# Fitting a nanobody to an acidic, proline-studded surface

How can a binder cover a surface where acidic side chains sit among proline and aromatic rings? Carboxylates need polar partners when they lose their water, while rings offer faces for nonpolar packing. That is the problem posed by this site on an Hfx-Cass5 domain-containing integron cassette protein from Pseudoalteromonas.

Target sequence: MKVSTWYGSGIYGVRVGSKNRENYFDPAWETIIVVLDGQEYTFKLTDGFWNECPEFRESKDEPVIKNWLLKYRTLNWPNRQTPKMELIPIEPKKFKLVP

Starting nanobody: QVQLVESGGGLVQAGGTLKLSCAASGSISSINMMAWYRQAPGKQRELVASIFRNGLELYADSVKGRFTISKDNAENTLYLRMNSLKPEDTAVYYCKANLRISGSRLFYWGQGTQVTVSS

Structure prediction before any mutation:
């Protein structure tokens, strides 16, 4: 599924979008695993993910999405031109992030 | 409200084939995902296969390549076709429907159907 970068208050994440949430996410999930460069990371699906604009975010202490963006994209982009990427379902609760 | 009724369970010889059905009724237009779970005696209930609103199918490793999930939207029926059955597939199989509606996430279970695979 096509997804984009989320950014807010110094924290990076993945903006999933409402259509993709309805089509690819099980409402019973509270966490997901995302593979970045062959390594697994756990992300929380918050109440905001389910009730508002669906995104998942890194923690302040573990900036794995920021570091991934530094490797494959830039952190400087024009407004409304956030980096895009692909989120691929591979197993229940498990996805791969692909540039 | 969603009601789920499983059928098609029974006794089958190892290597055999069986097809489970789950008839869904009620407020079914909002279902995001349907799934088959199973529970063997003394074990935890485990996910077998799931099908999403967009047709994405996900399988547990233990059944991948042997089991096929499908959904008939006209009949509102979920299926599980089980091929190459093994004694370790013996369990009660449950249908589940998961919904997301404004402000709520709702989960419905069927009553289950017994599958027994004899050696």
């Amino acid at each position: 599924m096509k997804v984009s970068t989320w950014y807010g208050s110094g924290i990076y994440g993945v903006r999933v979008g409402s259509k993709n949430r309805e089509n690819y996410f099980d409402p019973a999930w509270e966490t997901i695993i995302v593979v970045l460069d062959g390594q697994e990371y756990t992300f929380k699906l918050t109440d905001g993910f389910w009730n508002e604009c669906p995104e998942f975010r890194e923690s302040k202490d573990e900036p794995v999405i920021k570091n991934w963006l530094l490797k494959y994209r830039t952190l400087n982009w024009p407004n409304r031109q956030t980096p895009k990427m692909e989120l691929i379902p591979i197993e229940p609760k498990k996805f791969k992030l692909v540039p | 409200q969603v009601q789920l009724v499983e059928s098609g369970g029974g006794l089958v010889q190892a290597g055999g084939t069986l097809k489970l059905s789950c008839a869904a009724s009620g407020s079914i237009s909002s279902i995001n995902m349907m799934a088959w779970y199973r529970q063997a005696p003394g074990k935890q209930r485990e996910l077998v296969a799931s099908i999403f609103r967009n047709g994405l199918e996900l399988y547990a490793d233990s059944v991948k390549g042997r089991f096929t999930i499908s959904k008939d939207n006209a009949e509102n029926t979920l299926y599980l076709r089980m091929n190459s059955l093994k004694p370790e597939d013996t369990a009660v199989y449950y249908c589940k429907a998961n919904l997301r509606i404004s402000g709520s996430r709702l989960f419905y279970w069927g009553q289950g159907t017994q599958v027994t695979v004899s050696s």

All structures and binding effects here come from computation, not from experiment. Residues are numbered sequentially along each chain, without an antibody numbering scheme.

At the start, the binder's CDR1 and CDR3 loops gather around target E22, D26 and P27. CDR2 covers target N23 to D26 and reaches toward P89, E91 and P92. Each trial mutates the parent, meaning the best design so far, and is compared with it.

## Trial 1: M33V+R53K

Is M33V+R53K a gain-of-affinity change?

Prediction: Yes, affinity improves. In CDR1, the compact valine packs against target D26 as methionine does. In CDR2, R53 only grazes target E22 and N23, and lysine makes no lasting contact. Binder N54 trades its hydrogen bond with target Y24 for one to the N23 backbone. Neither mutation can be credited alone, and both pass into the new parent.

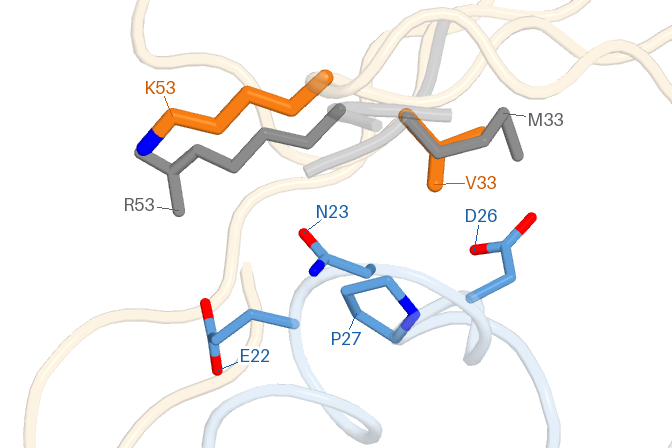
M33V+R53K beside target E22, N23 and D26, with old side chains gray, new ones orange and target residues blue. Each close-up shows one of several predicted models, with close polar atoms joined by dashes; the text counts only contacts that most of the models share.

## Trial 2: S50H+F52M

True or false: S50H+F52M strengthens binding to the target.

Prediction: False; binding gets weaker. In CDR2, S50 hardly reaches target D26, whereas histidine hydrogen-bonds to it and also packs against target W29. Methionine keeps the contacts of F52 with target Y24, F25, D26 and W29. A flexible chain may fit this aromatic patch less well than a ring, or histidine may crowd it.

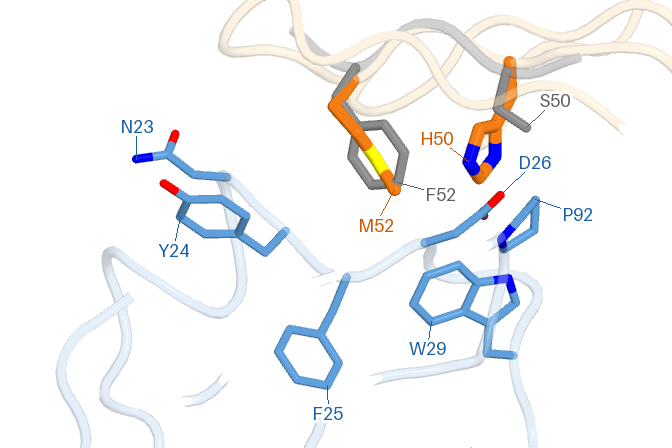
S50H+F52M near target Y24, F25, D26 and W29.

## Trial 3: S50R

Which tag fits S50R: better, worse or tie?

Prediction: Worse, by a wide margin. Arginine might seem a natural partner for target D26, which serine just brushes, but no reliable bound arrangement emerges. There may be too little room for so long a side chain.

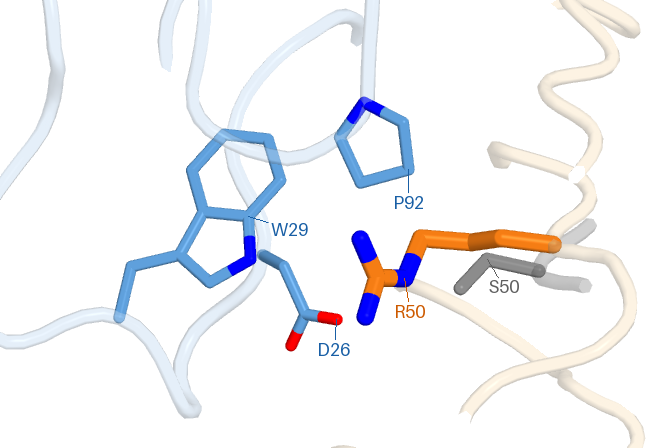
S50R near target D26, W29 and P92.

## Trial 4: N98L+F107T

Is binding impaired by N98L+F107T?

Prediction: Yes, severely, and the complex can no longer be placed with confidence. In the parent's CDR3, N98 hydrogen-bonds to target D26 and F107 lies against target P27 and A28. Leucine's side chain cannot donate that bond, and threonine lacks the ring, so either could be responsible.

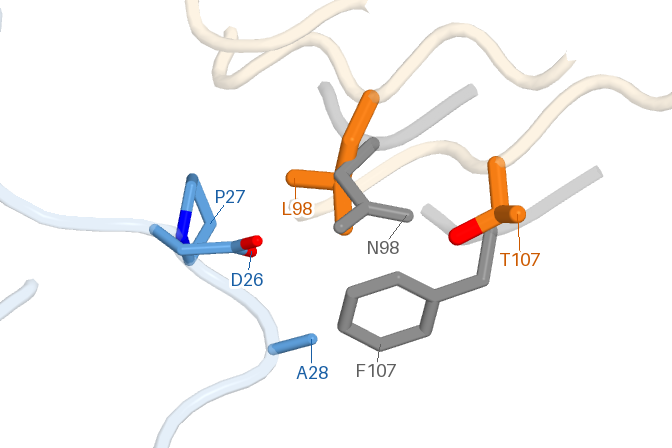
N98L+F107T beside target D26, P27 and A28.

## Trial 5: L56W+R105L

Is L56W+R105L an upgrade?

Prediction: No, a steep downgrade, with no dependable docking geometry. In the parent, CDR2's L56 rests on target Y24. CDR3's R105 packs against target P27 and W50, hydrogen-bonds to the P27 backbone and forms a salt bridge with target E30. Leucine cannot reproduce those polar interactions, and tryptophan's bulk may add to the trouble.

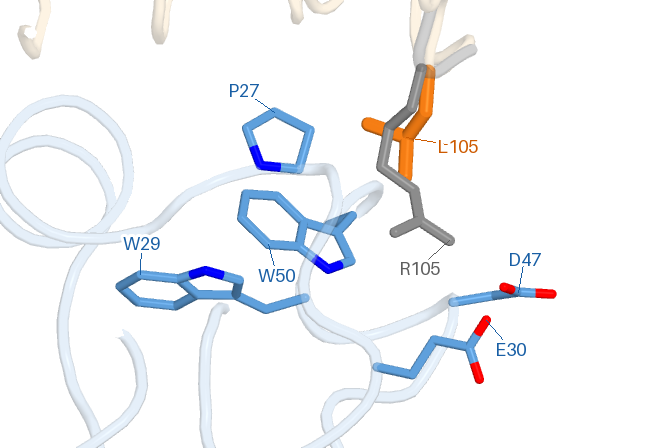
R105L among target P27, E30, D47 and W50.

## Trial 6: L56N+F107I

What does L56N+F107I do to binding?

Prediction: It weakens binding greatly, leaving the binder's placement uncertain. Asparagine puts a polar amide where leucine meets target Y24, and isoleucine replaces the flat ring against target P27 and A28. Both could spoil nonpolar packing, but their effects are not separated.

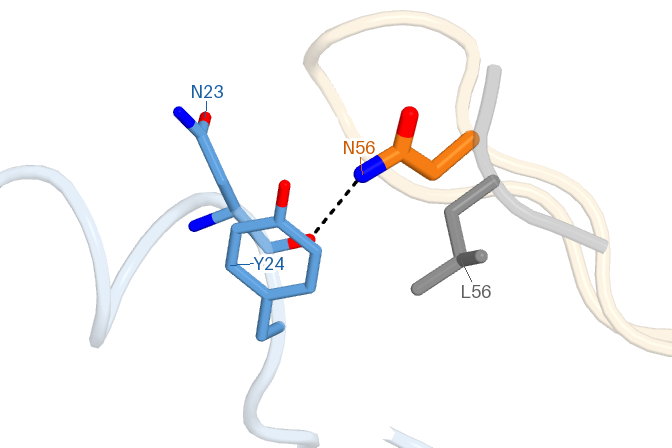
L56N near target N23 and Y24.

## Trial 7: R105I

Does R105I bring a gain in affinity?

Prediction: No, it reduces affinity. Isoleucine still touches target P27, but the backbone hydrogen bond, the E30 salt bridge and the packing on W50 disappear. New contacts elsewhere, at target P89 and I90, do not make up for them. Arginine's reach and charged tip both appear useful here.

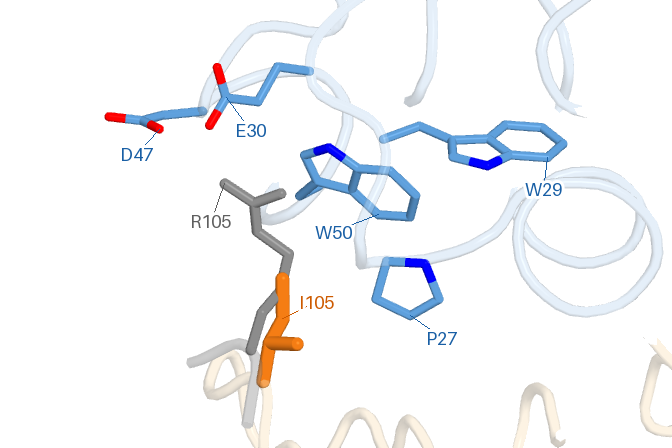
R105I beside target P27, E30 and W50.

## Trial 8: F107V

True or false: F107V strengthens binding.

Prediction: False; binding gets much weaker, and no convincing complex forms. Valine is nonpolar but probably too short to cover target P27 and A28, and aromatic rings stack well on proline. Losing F107 could by itself account for trials 4 and 6.

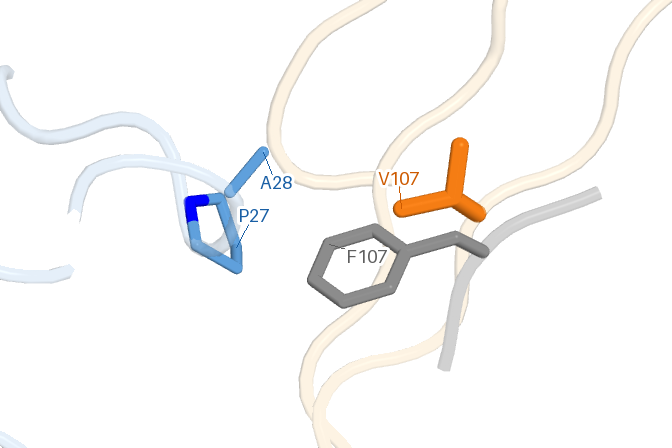
F107V next to target P27 and A28.

## Trial 9: N98S+F107D

Should N98S+F107D be tagged better, worse or tie?

Prediction: Far worse, with no trustworthy binding mode. Serine could in principle keep N98's hydrogen bond to target D26. Aspartate, however, removes the ring from target P27 and A28 and brings negative charge to an acidic neighborhood. Given F107V, it is the likelier cause.

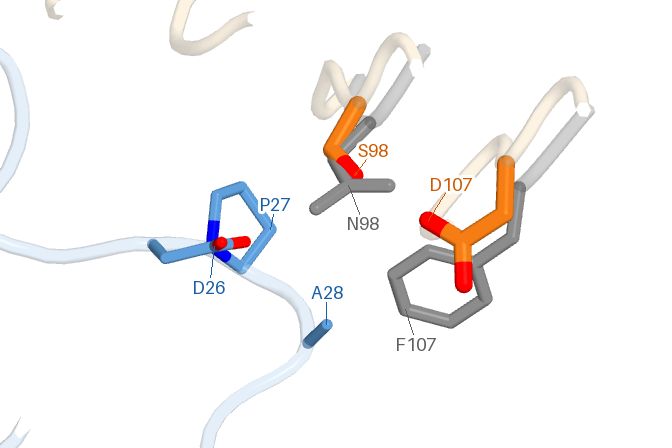
N98S+F107D near target D26, P27 and A28.

## Trial 10: L99F+R100T

Does L99F+R100T impair binding?

Prediction: Yes, it is impaired. CDR3 position 99 only skims target P27 with either side chain. R100, although close to the positive target R21, forms a salt bridge with target E22 and engages W50 through packing and a backbone hydrogen bond. Threonine loses all of this, which probably explains the decline. Binder N32 and R105 also let go of target E22 and E30, respectively.

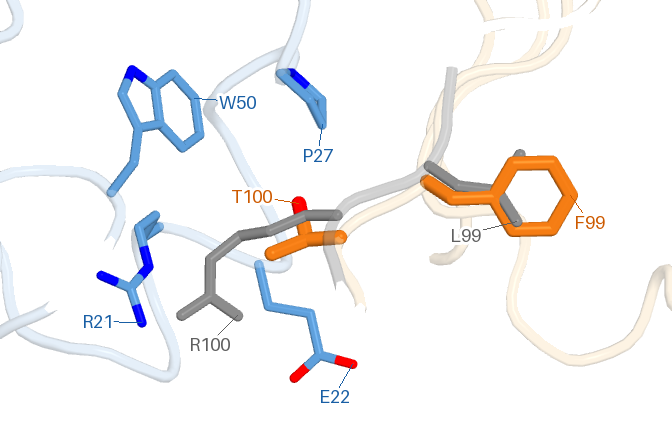
L99F+R100T near target R21, E22, P27 and W50.

## Trial 11: R105L

Is R105L on its own an upgrade?

Prediction: No, a large downgrade. Like isoleucine, leucine keeps only the packing on target P27, giving up arginine's polar bonds and its contact with W50. This mutation could therefore explain trial 5 without L56W. The contacts at this position do not show why leucine fares worse than isoleucine.

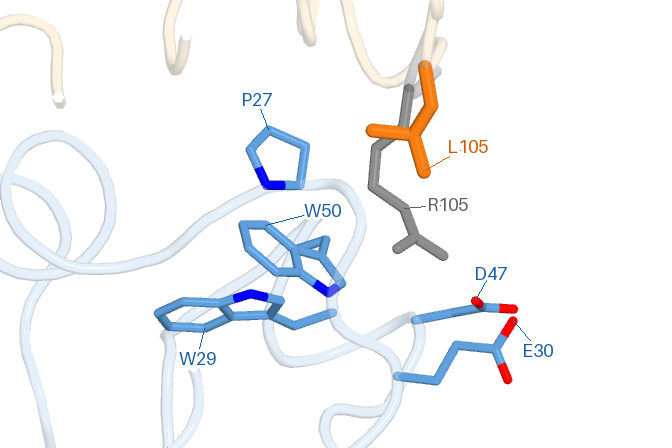
R105L beside target P27, E30 and W50.

## Trial 12: V33N

How does V33N affect binding?

Prediction: It weakens binding sharply, and the docked position becomes unreliable. Valine packs against target D26, so an amide might look like a better partner for that acid. Yet methionine and valine both support a complex, suggesting that this spot needs nonpolar packing.

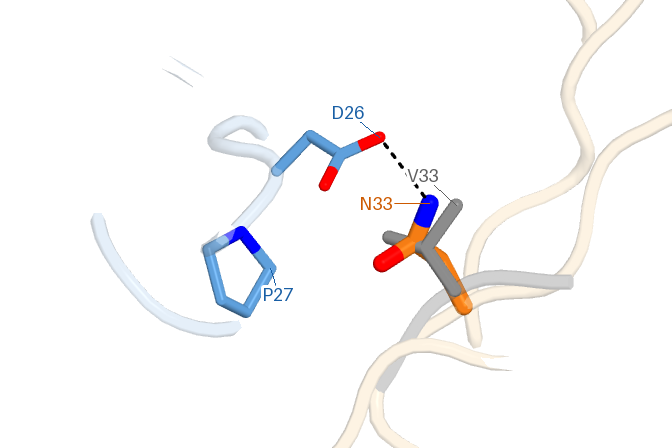
V33N next to target D26 and P27.

## Trial 13: N98S

Is N98S a gain-of-affinity substitution?

Prediction: Yes, affinity improves. Serine preserves both the hydrogen bond to target D26 and the packing on P27. Elsewhere, binder L58 leaves target W29 for P89, and framework D61 gains a backbone hydrogen bond with target E91. A smaller donor may let the surfaces settle together more comfortably. N98S joins the parent, and its result points to F107D as the problem in trial 9.

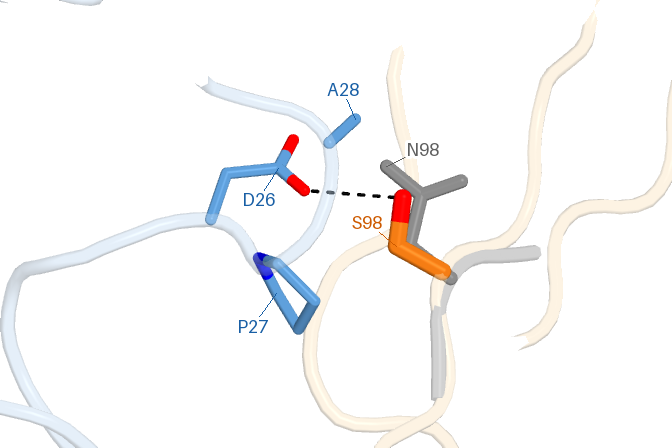
N98S beside target D26, P27 and A28.

## Trial 14: L56Y

True or false: L56Y tightens binding.

Prediction: False; binding gets weaker. Tyrosine keeps leucine's contact with target Y24 and also reaches P89. However, binder L58 slips off target P89 and E91, and D61 loses its bond to E91. The larger ring seems to gain its contact at its neighbors' expense.

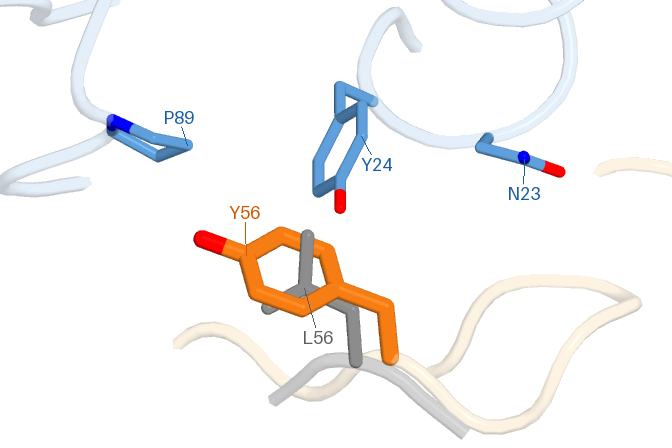
L56Y near target N23, Y24 and P89.

## Trial 15: V33T+S98T

Better, worse or tie: which describes V33T+S98T?

Prediction: Much worse. T33 still packs on target D26, while T98 keeps serine's contacts with target D26 and P27 and adds A28. The contacts do not explain the drop. Polarity at 33, echoing V33N, and extra bulk at 98 are both possible causes.

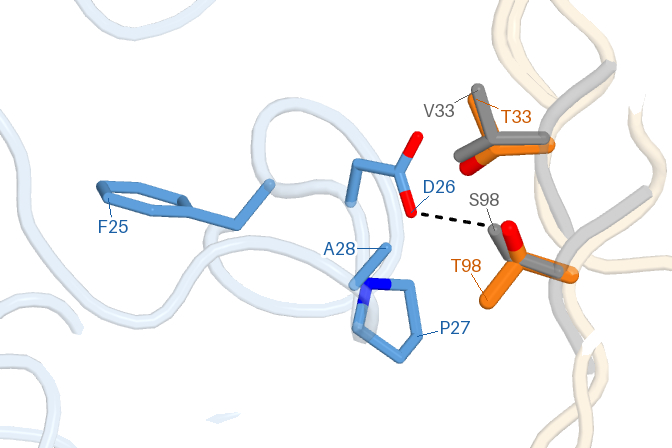
V33T+S98T beside target D26, P27 and A28.

## Trial 16: N54L+L58V

Is binding impaired by N54L+L58V?

Prediction: Yes, badly. In CDR2, N54 packs against target N23, which leucine scarcely reaches. Valine at 58 keeps target E91 and P92 but loses P89, and binder D61's bond to E91 goes too. The interface appears to loosen at both places, so neither mutation takes sole blame.

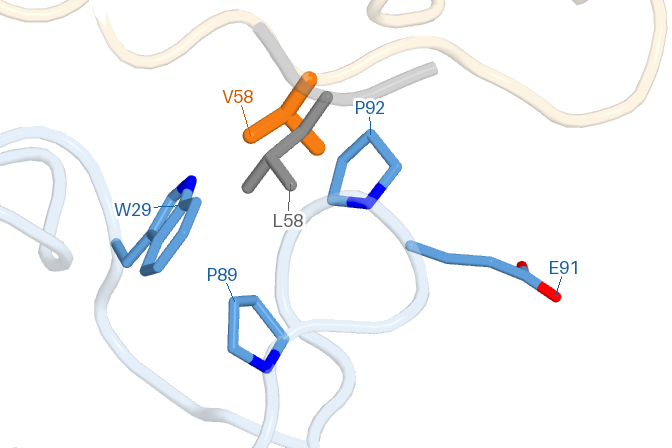
L58V near target P89, E91 and P92.

## Trial 17: N32S

Is N32S an upgrade?

Prediction: No, more of a sidegrade, and the parent stays. In CDR1, asparagine hydrogen-bonds to target E22 and packs on P27, whereas serine merely brushes P27. That bond seems dispensable, perhaps because binder R100 also pairs with E22.

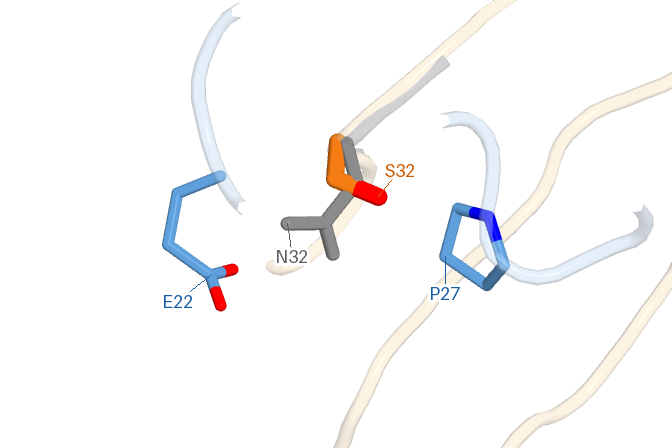
N32S near target E22 and P27.

## Trial 18: V33N+S50W

What does V33N+S50W do to binding?

Prediction: It weakens binding drastically, with no credible fit to the target. Asparagine again replaces the valine against target D26, and bulky tryptophan replaces a serine that here just grazes target P92. V33N is very damaging alone in the earlier parent, so this says little about tryptophan.

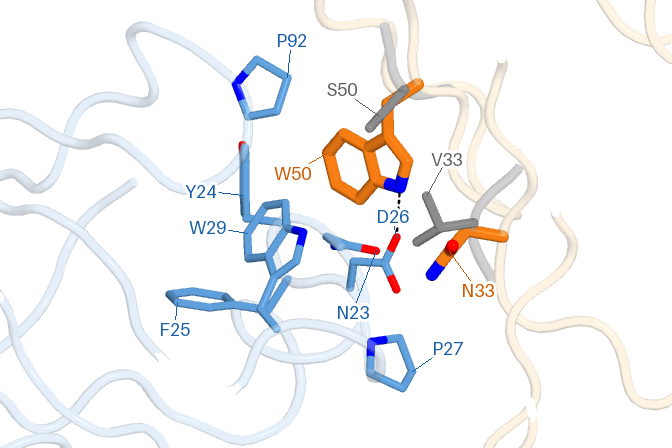
V33N+S50W near target D26, W29 and P92.

## The resulting design

The best design comes from trial 13 and carries M33V+R53K+N98S. It is predicted to bind far better than the starting nanobody, with moderate confidence in the modelled interface.

Final sequence: QVQLVESGGGLVQAGGTLKLSCAASGSISSINVMAWYRQAPGKQRELVASIFKNGLELYADSVKGRFTISKDNAENTLYLRMNSLKPEDTAVYYCKASLRISGSRLFYWGQGTQVTVSS

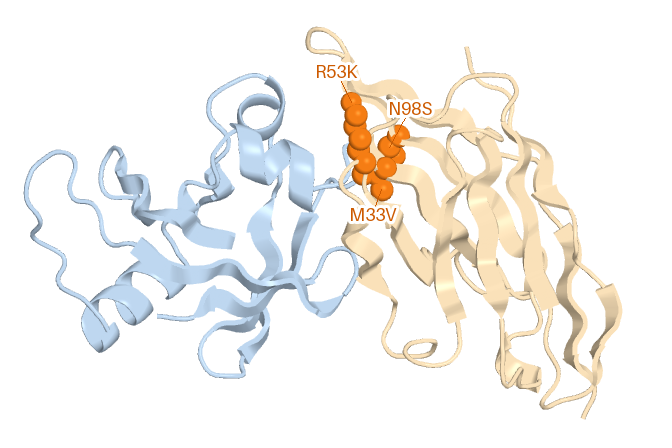
The final complex, with the target pale blue, the binder pale orange and side chains that differ from the start as orange spheres.

## What this target wants from a binder

The predictions favor a close fit around target D26 and P27. On the binder, that means a small hydrogen-bond donor at 98, best supplied by serine, nonpolar valine at 33, and phenylalanine at 107 to cover target P27 and A28.

They also favor binder arginines at 100 and 105. Both pack against target W50 and bond to the target backbone, and in the final model they pair with target E22 and D47, respectively. In CDR2, they favor leucine at 56 against target Y24. Keeping F52 on the aromatic patch, N54 by target N23 and L58 along target P89, E91 and P92 also looks prudent, though these are only changed in pairs. Binder position 32 tolerates serine.

The changes to avoid, by these predictions, are removing the ring at 107, making 105 aliphatic, making 33 polar and putting large side chains at 50 or 56. Added contacts alone are a poor guide, since several variants gain one and are still predicted to bind less well.